Q: What is the target, and where does the binder sit?

A: It is a helix-turn-helix transcriptional regulator from Xanthomonadaceae, possibly just one domain. The site is a largely hydrophobic, helical surface with polar edges, covered by the second and third helices of a 79-residue minibinder. All structures and outcomes here are computed, and none has been checked by experiment.

Q: The target sequence is MEMKTALAGLAALSHESRLRAFRRLVEVGPDGVPVGELRDYLELPAATLTAHLNVLRGAGLVTDQRAGRTIRLRANYGRMNALIDYLTENCCAGSGSCRPAPSCKTDKKGAAK

The starting binder is EDYEEELDRIFDAVDNAGDDLSVEEAEENLAKVRRILRRYREELEEDGDREKFWLFVLDIIPKLSKLFKKVLKLKDGNQ

Predicted structure:
């Protein structure tokens, strides 16, 4: 994942309502929920939720799944995993400005000691 | 370990530097944040609490976004 892609995901989540929406989708699990149920949980007007979901969809953080006549909203676990991997990536790889001294080694030894 | 306190010290330092922060300093602070997050992730995954780590990250998203934007802006400004 590139930094600008990670930033787009972070920016999409940098709003109270969008954060609450995405957090709820993570909590309910990979099958997601119908849009109406999410709206009722968040207590948001339908137009407001639709605008926020479009931002999250644009960042790839939310996907739709058709289940008969219902559309279920799901967190994109693959995108979230990629974001988490990027946020926790070892800083020593590929950077001359990184400090490879004890702080990089601390990641491997500090918890064990 | 108080990972939230460690992260807040870094986020505060970046905020206090404002526009005086060099690209090298911004990258160093980003590297520190990533190391702290990796330590906490490894700790929580050892206990089977991966979703707890995700929820922790979600709680600090605005601060993470601000730091990443600053690093990207500084790198793109001369490159």
């Amino acid at each position: 994942m590139e930094m600008k892609t990670a930033l787009a995901g972070l920016a999409a989540l940098s709003h109270e309502s969008r954060l609450r929406a995405f957090r709820r989708l993570v909590e309910v699990g990979p099958d997601g929920v119908p849009v109406g149920e999410l709206r009722d949980y968040l207590e948001l007007p339908a137009a407001t939720l639709t605008a926020h979901l479009n931002v999250l969809r644009g960042a790839g953080l939310v996907t739709d799944q058709r289940a008969g006549r219902t559309i279920r909203l799901r967190a994109n676990y693959g995108r979230m995993n990629a974001l988490i991997d990027y946020l926790t990536e070892n800083c020593c790889a590929g950077s001359g400005s990184c400090r490879p001294a004890p702080s990089c080694k601390t990641d491997k030894k500090g918890a064990a000691k | 370990e108080d990972y939230e306190e460690e992260l807040d010290r870094i986020f505060d330092a970046v905020d206090n530097a404002g526009d005086d922060l060099s690209v090298e300093e911004a990258e160093e602070n980003l590297a520190k944040v990533r190391r702290i997050l990796r330590r906490y992730r490894e700790e929580l995954e050892e206990d089977g609490d991966r979703e707890k780590f995700w929820l922790f990250v979600l709680d600090i998203i605005p601060k993470l976004s601000k730091l990443f934007k600053k690093v990207l802006k500084l790198k793109d400004g001369n490159q």

What does S65N do in the binder's third helix?

A: It is predicted to strengthen binding and becomes the running best. Like the serine, Asn65 rests against target Leu10, but its longer side chain also reaches Ser14 and forms a hydrogen bond, the likely source of the gain.

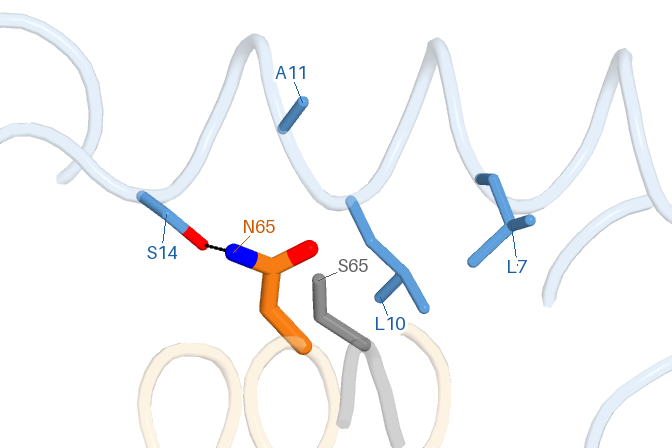
S65N near target Leu10 and Ser14, with the old side chain gray, the new one orange and target residues blue. Each close-up shows one of several predicted models, with close polar atoms joined by dashes; the description keeps to bonds found in a majority of the models.

Q: And R41V, in the second helix?

A: The predicted effect is negative. Arg41 forms a salt bridge with target Asp85, hydrogen-bonds to Thr88 and lies against Ile84. Short, uncharged valine only touches Thr88, so the arginine stays.

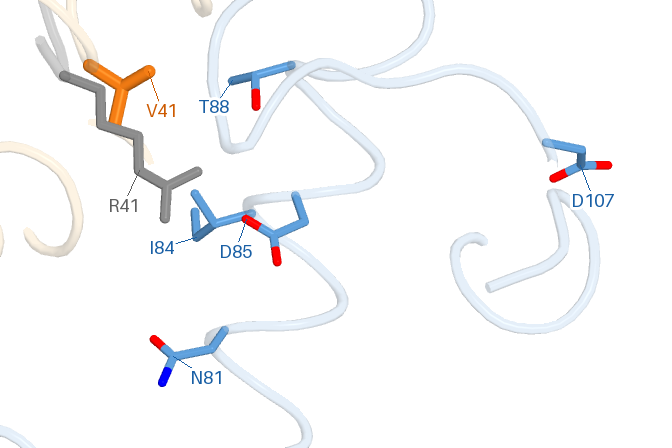
R41V with target Ile84, Asp85 and Thr88.

Q: How does R50E/W54L fare?

A: It ranks better, and both substitutions are carried forward. Leu54 keeps the tryptophan's contacts with target Tyr77, Met80 and Ile84, trading polar Asn81 for Val26. A smaller hydrophobic side chain may fit this patch more easily. Binder position 50 has no lasting contact either way, but its charge reversal could still contribute.

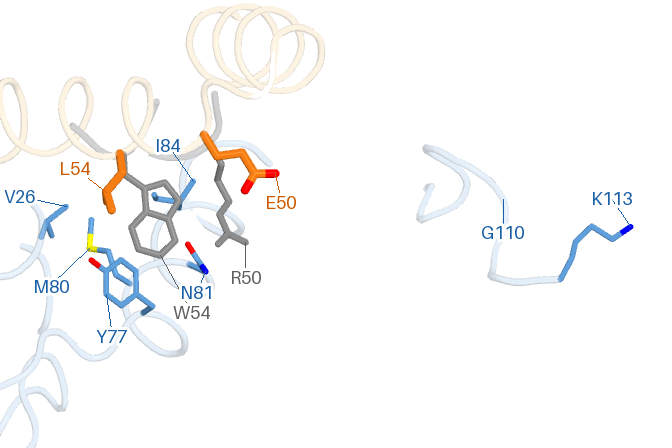
R50E/W54L with target Val26, Tyr77, Met80 and Ile84.

Q: What about R38Q/I61F/L64M?

A: This mutant is expected to reduce affinity and is dropped. Gln38 keeps target Thr88 and adds Lys105, Phe61 adds Leu19, and Met64 stays on Leu87. However, binder Arg34 loses its hydrogen bond to the target's Tyr86 backbone, and the binder's Leu55 backbone loses one to target Arg23. Extra bulk may disturb the fit.

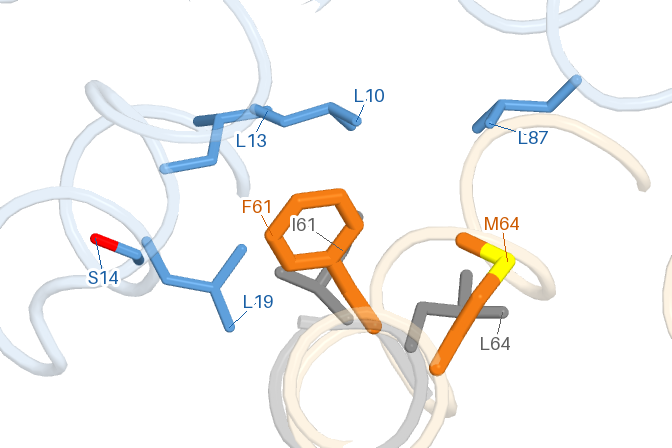
I61F and L64M near target Leu10, Leu19 and Leu87, with the old binder laid onto the new pose.

Q: What happens with L37K/L58R/L64N?

A: It ranks far worse, with no reliable binding arrangement. Leu58 normally nestles among target Leu19, Phe22, Arg23 and Met80, Leu64 meets Leu87, and Leu37 grazes the surface. Charged or polar groups probably suit these oily surroundings poorly, and Arg58 could repel target Arg23.

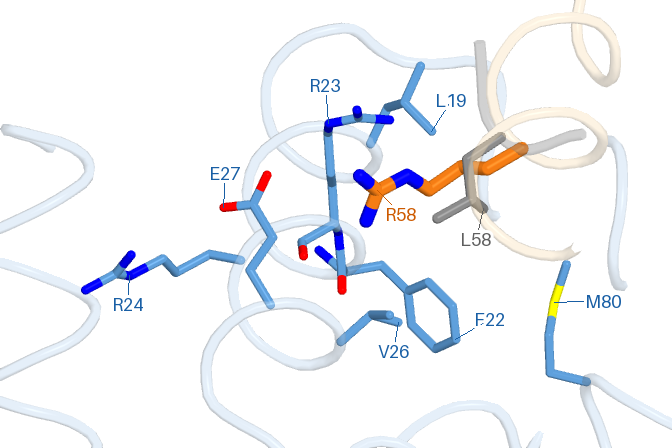
L58R by target Leu19, Phe22 and Arg23, with the mutant laid onto the earlier pose.

Q: And R34N/L64I/N65Q?

A: The predicted effect is strongly negative. Asn34 hydrogen-bonds to the target backbone at Leu87 instead of Tyr86. Ile64 keeps target Leu87, though binder Phe68 loses it, and Gln65 still bonds to Ser14. These modest changes do not readily explain so large a drop.

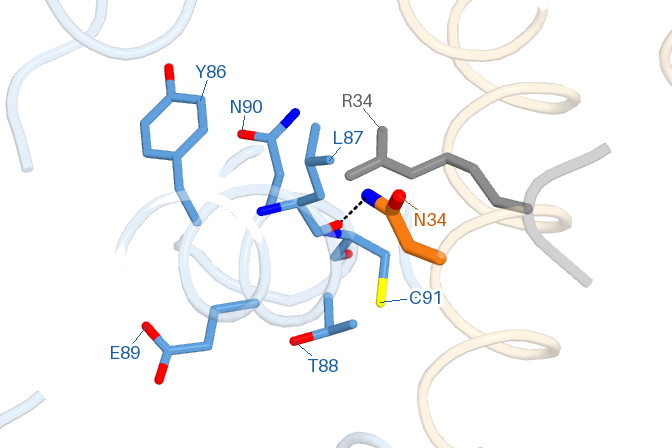
R34N with target Tyr86, Leu87 and Thr88.

Q: What does R34V do alone?

A: It is predicted to weaken binding. Valine touches target Leu87 and Thr88, but its side chain cannot hydrogen-bond to the Tyr86 backbone, and the binder shifts. Arg34, which may help hold the binder in place, is retained.

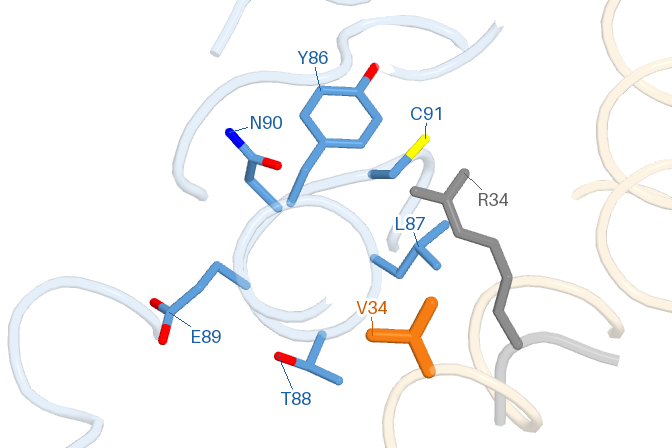
R34V with target Tyr86, Leu87 and Thr88.

Q: How about F68V/L72F/K75R, toward the end of the third helix?

A: It is expected to enhance affinity and becomes the running best. Val68 gives up target Leu87 but gains Met3, Phe72 adds Met3 to its Leu7 contact, and Arg75 reaches Met3, where lysine had no steady partner. Binder Val71 joins them there. Fuller coverage of the target's first helix probably helps, though the credit cannot be divided.

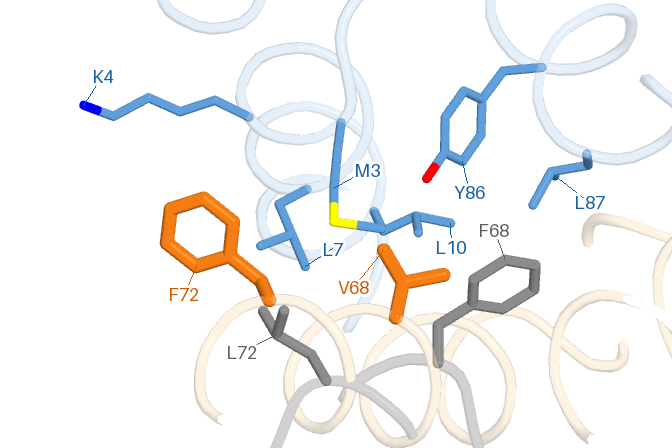
F68V and L72F with target Met3, Leu7 and Leu10.

Q: And R39A/F72Y/N78H?

A: It ranks about the same and is not kept. Tyr72 meets target Met3 and Leu7 just as phenylalanine does, while binder positions 39 and 78 have no lasting contacts before or after.

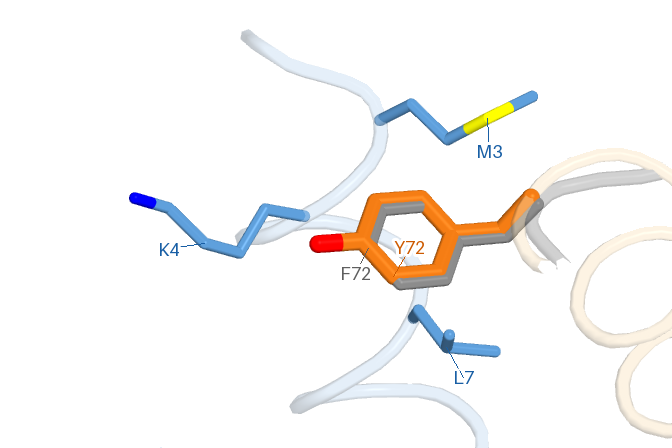
F72Y by target Met3 and Leu7, with the old binder laid onto the new pose.

Q: What does N65M do?

A: It is predicted to impair binding, so Asn65 stays. Methionine keeps target Leu10 and adds Leu7 and Ala11, but leaves Ser14. A polar partner for that serine seems more valuable than extra hydrophobic contact.

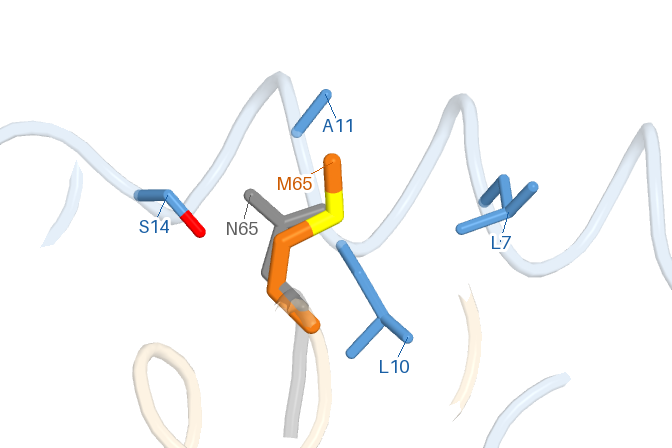
N65M with target Leu7, Leu10, Ala11 and Ser14.

Q: What about E51L/L55F/F72Y?

A: The predicted effect is positive, making this the running best. Phe55 loses the backbone hydrogen bond to target Arg23 but spreads across Arg23, Val26 and Glu27. Leu51 only brushes Val26, though it removes a negative charge near Glu27. Tyr72 adds target Lys4. Since F72Y appeared in a neutral mutant earlier, the other substitutions may matter more, but neither is isolated.

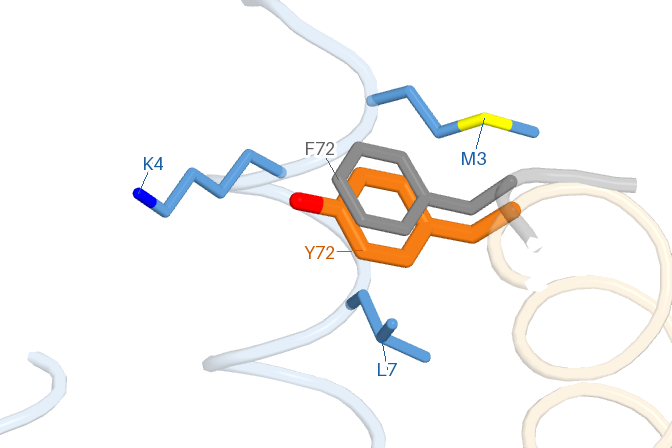
F72Y with target Met3, Lys4 and Leu7.

Q: And L37W/F55W/L58M?

A: It is predicted to weaken binding greatly, and no dependable complex emerges. Leu37 sits on target Leu87, Phe55 on Arg23, Val26 and Glu27, and Leu58 on Leu19, Phe22 and Arg23. The replacements are hydrophobic too, so size or shape is the likelier problem.

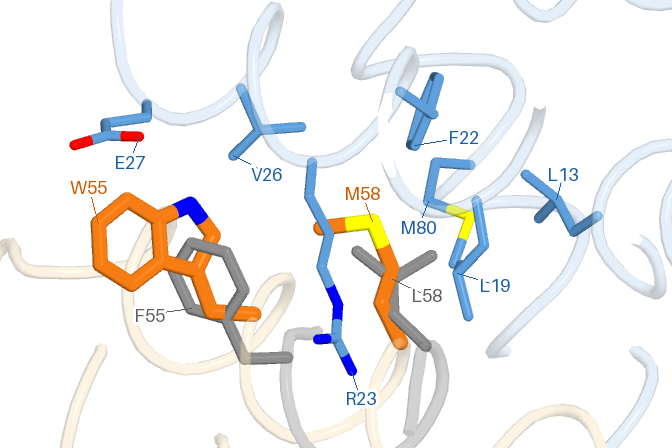
L58M and F55W near target Leu19, Phe22, Arg23 and Val26.

Q: How does F55I/V68I compare?

A: It ranks worse. Ile68 touches target Met3, Leu7 and Leu10 as valine does, but Ile55 retains only Arg23. Losing the ring's reach to target Val26 and Glu27 is a plausible cause.

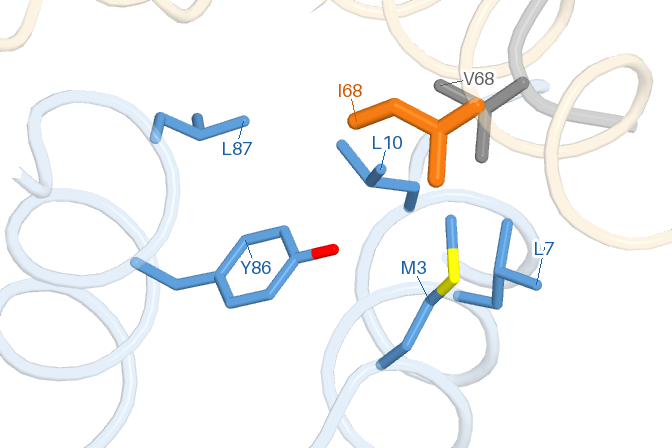
V68I with target Met3, Leu7 and Leu10.

Q: What about N29A, in the second helix?

A: The predicted effect is neutral, and the running best stands. Neither side chain holds a steady contact with the target.

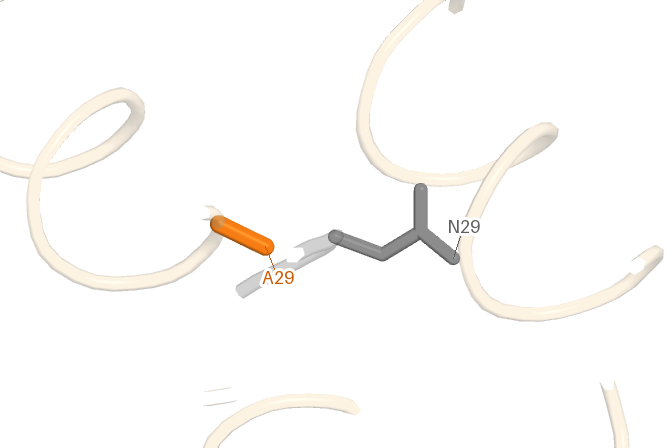
N29A, with no target residue near enough to draw.

Q: And L51K/F53E/I61L?

A: It is expected to reduce affinity sharply. Lys51 gains a hydrogen bond to the target's Val26 backbone, and Leu61 keeps Leu10 and Leu13. But Glu53 loses Thr88 and sets a charge against hydrophobic Ile84. The binder shifts, and its Arg34 loses its hold on target Tyr86, which may account for much of the fall.

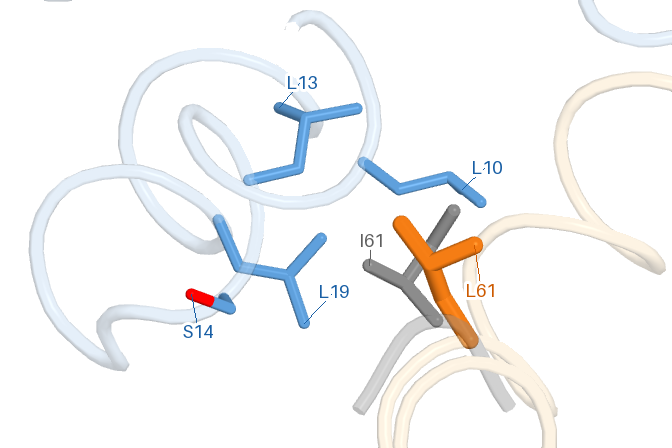
I61L with target Leu10 and Leu13.

Q: What happens with R34E/F55L/L58E?

A: This mutant ranks far worse and has no trustworthy predicted placement. In the running best, Arg34 hydrogen-bonds to target Tyr86 and forms a salt bridge with Glu89, which glutamate would probably repel. Glu58 would bring a charge to the patch at target Leu19 and Phe22, and Leu55 removes the ring beside Val26.

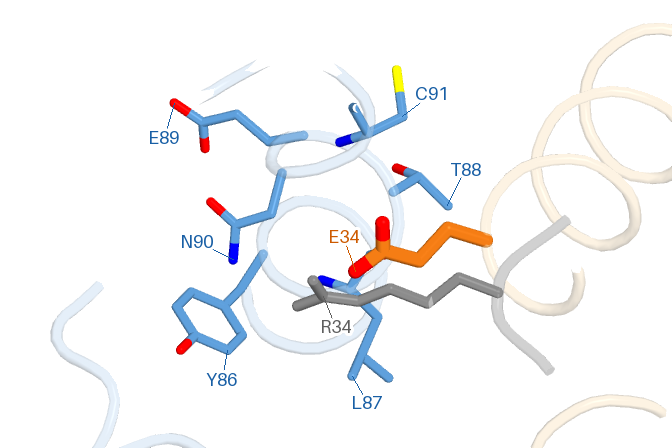
R34E with target Tyr86, Leu87 and Glu89.

Q: How does F53M/L54I/I60H fare?

A: It is predicted to leave binding about unchanged and is not adopted. Met53 keeps target Ile84 but loses Thr88, while Ile54 adds Tyr77 to Val26, Met80 and Ile84. His60 has no steady contact. This patch appears to tolerate different hydrophobic shapes.

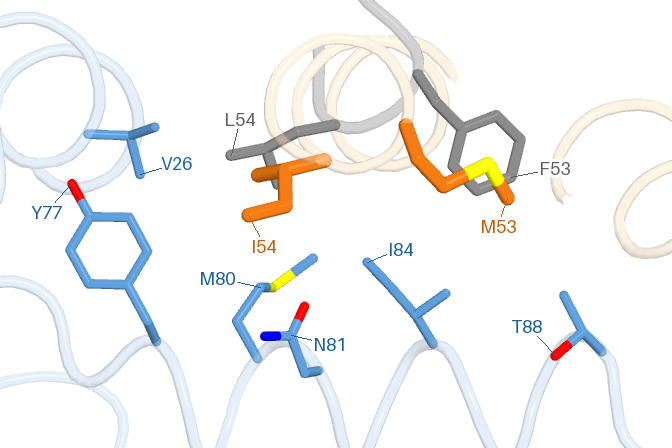
L54I and F53M with target Val26, Tyr77, Met80 and Ile84.

Q: And F53M/F55D/N65A?

A: The predicted effect is negative. Met53 again loses target Thr88. Asp55 forms a salt bridge with Arg23 but abandons Val26 and Glu27. Ala65 keeps only Leu10, losing hydrogen bonds to Ser14 and the Ala11 backbone. The new charge pair apparently does not repay these losses.

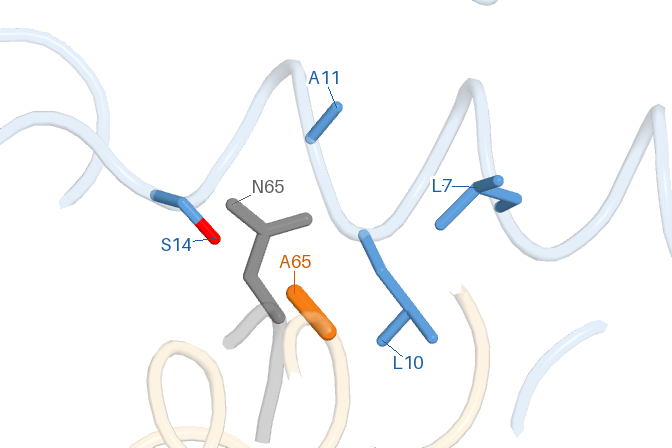
N65A with target Leu10, Ala11 and Ser14.

Q: Which design is best overall?

A: The one carrying R50E/E51L/W54L/L55F/S65N/F68V/L72Y/K75R. It ranks far better than the start, with a confidently predicted interface.

Its sequence is EDYEEELDRIFDAVDNAGDDLSVEEAEENLAKVRRILRRYREELEEDGDELKFLFFVLDIIPKLNKLVKKVYKLRDGNQ

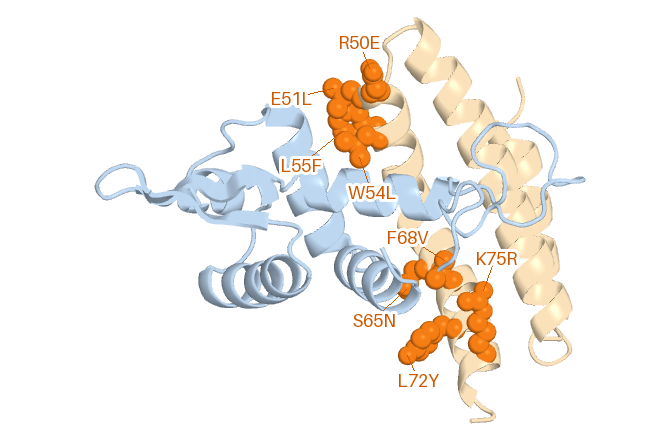
The final complex, with the target pale blue, the binder pale orange and side chains that differ from the start as orange spheres.

Q: What does this target want from a binder?

A: The predictions favor a hydrophobic third helix with well-matched side chains. Binder Phe53 and Leu54, or similar nonpolar residues, cover target Ile84. Phe55 spans target Arg23 to Glu27, Leu58 meets Leu19 and Phe22, Ile61 meets Leu10 and Leu13, and Leu37 and Leu64 meet Leu87. A small Val68, an aromatic residue at 72 and Arg75 gather around target Met3.

Around this core they favor specific polar partners: binder Arg34 for target Tyr86 and Glu89, Arg41 for Asp85 and Thr88, and Asn65 for Ser14. Binder Arg38 on target Thr88 and Asp59 on Arg23 complete the rim.

They disfavor replacing Arg34, Arg41 or Asn65 with hydrophobic residues. Charges at binder positions 53 and 58, or extra bulk at 37 and 61, also look best avoided, though those warnings come only from combined substitutions.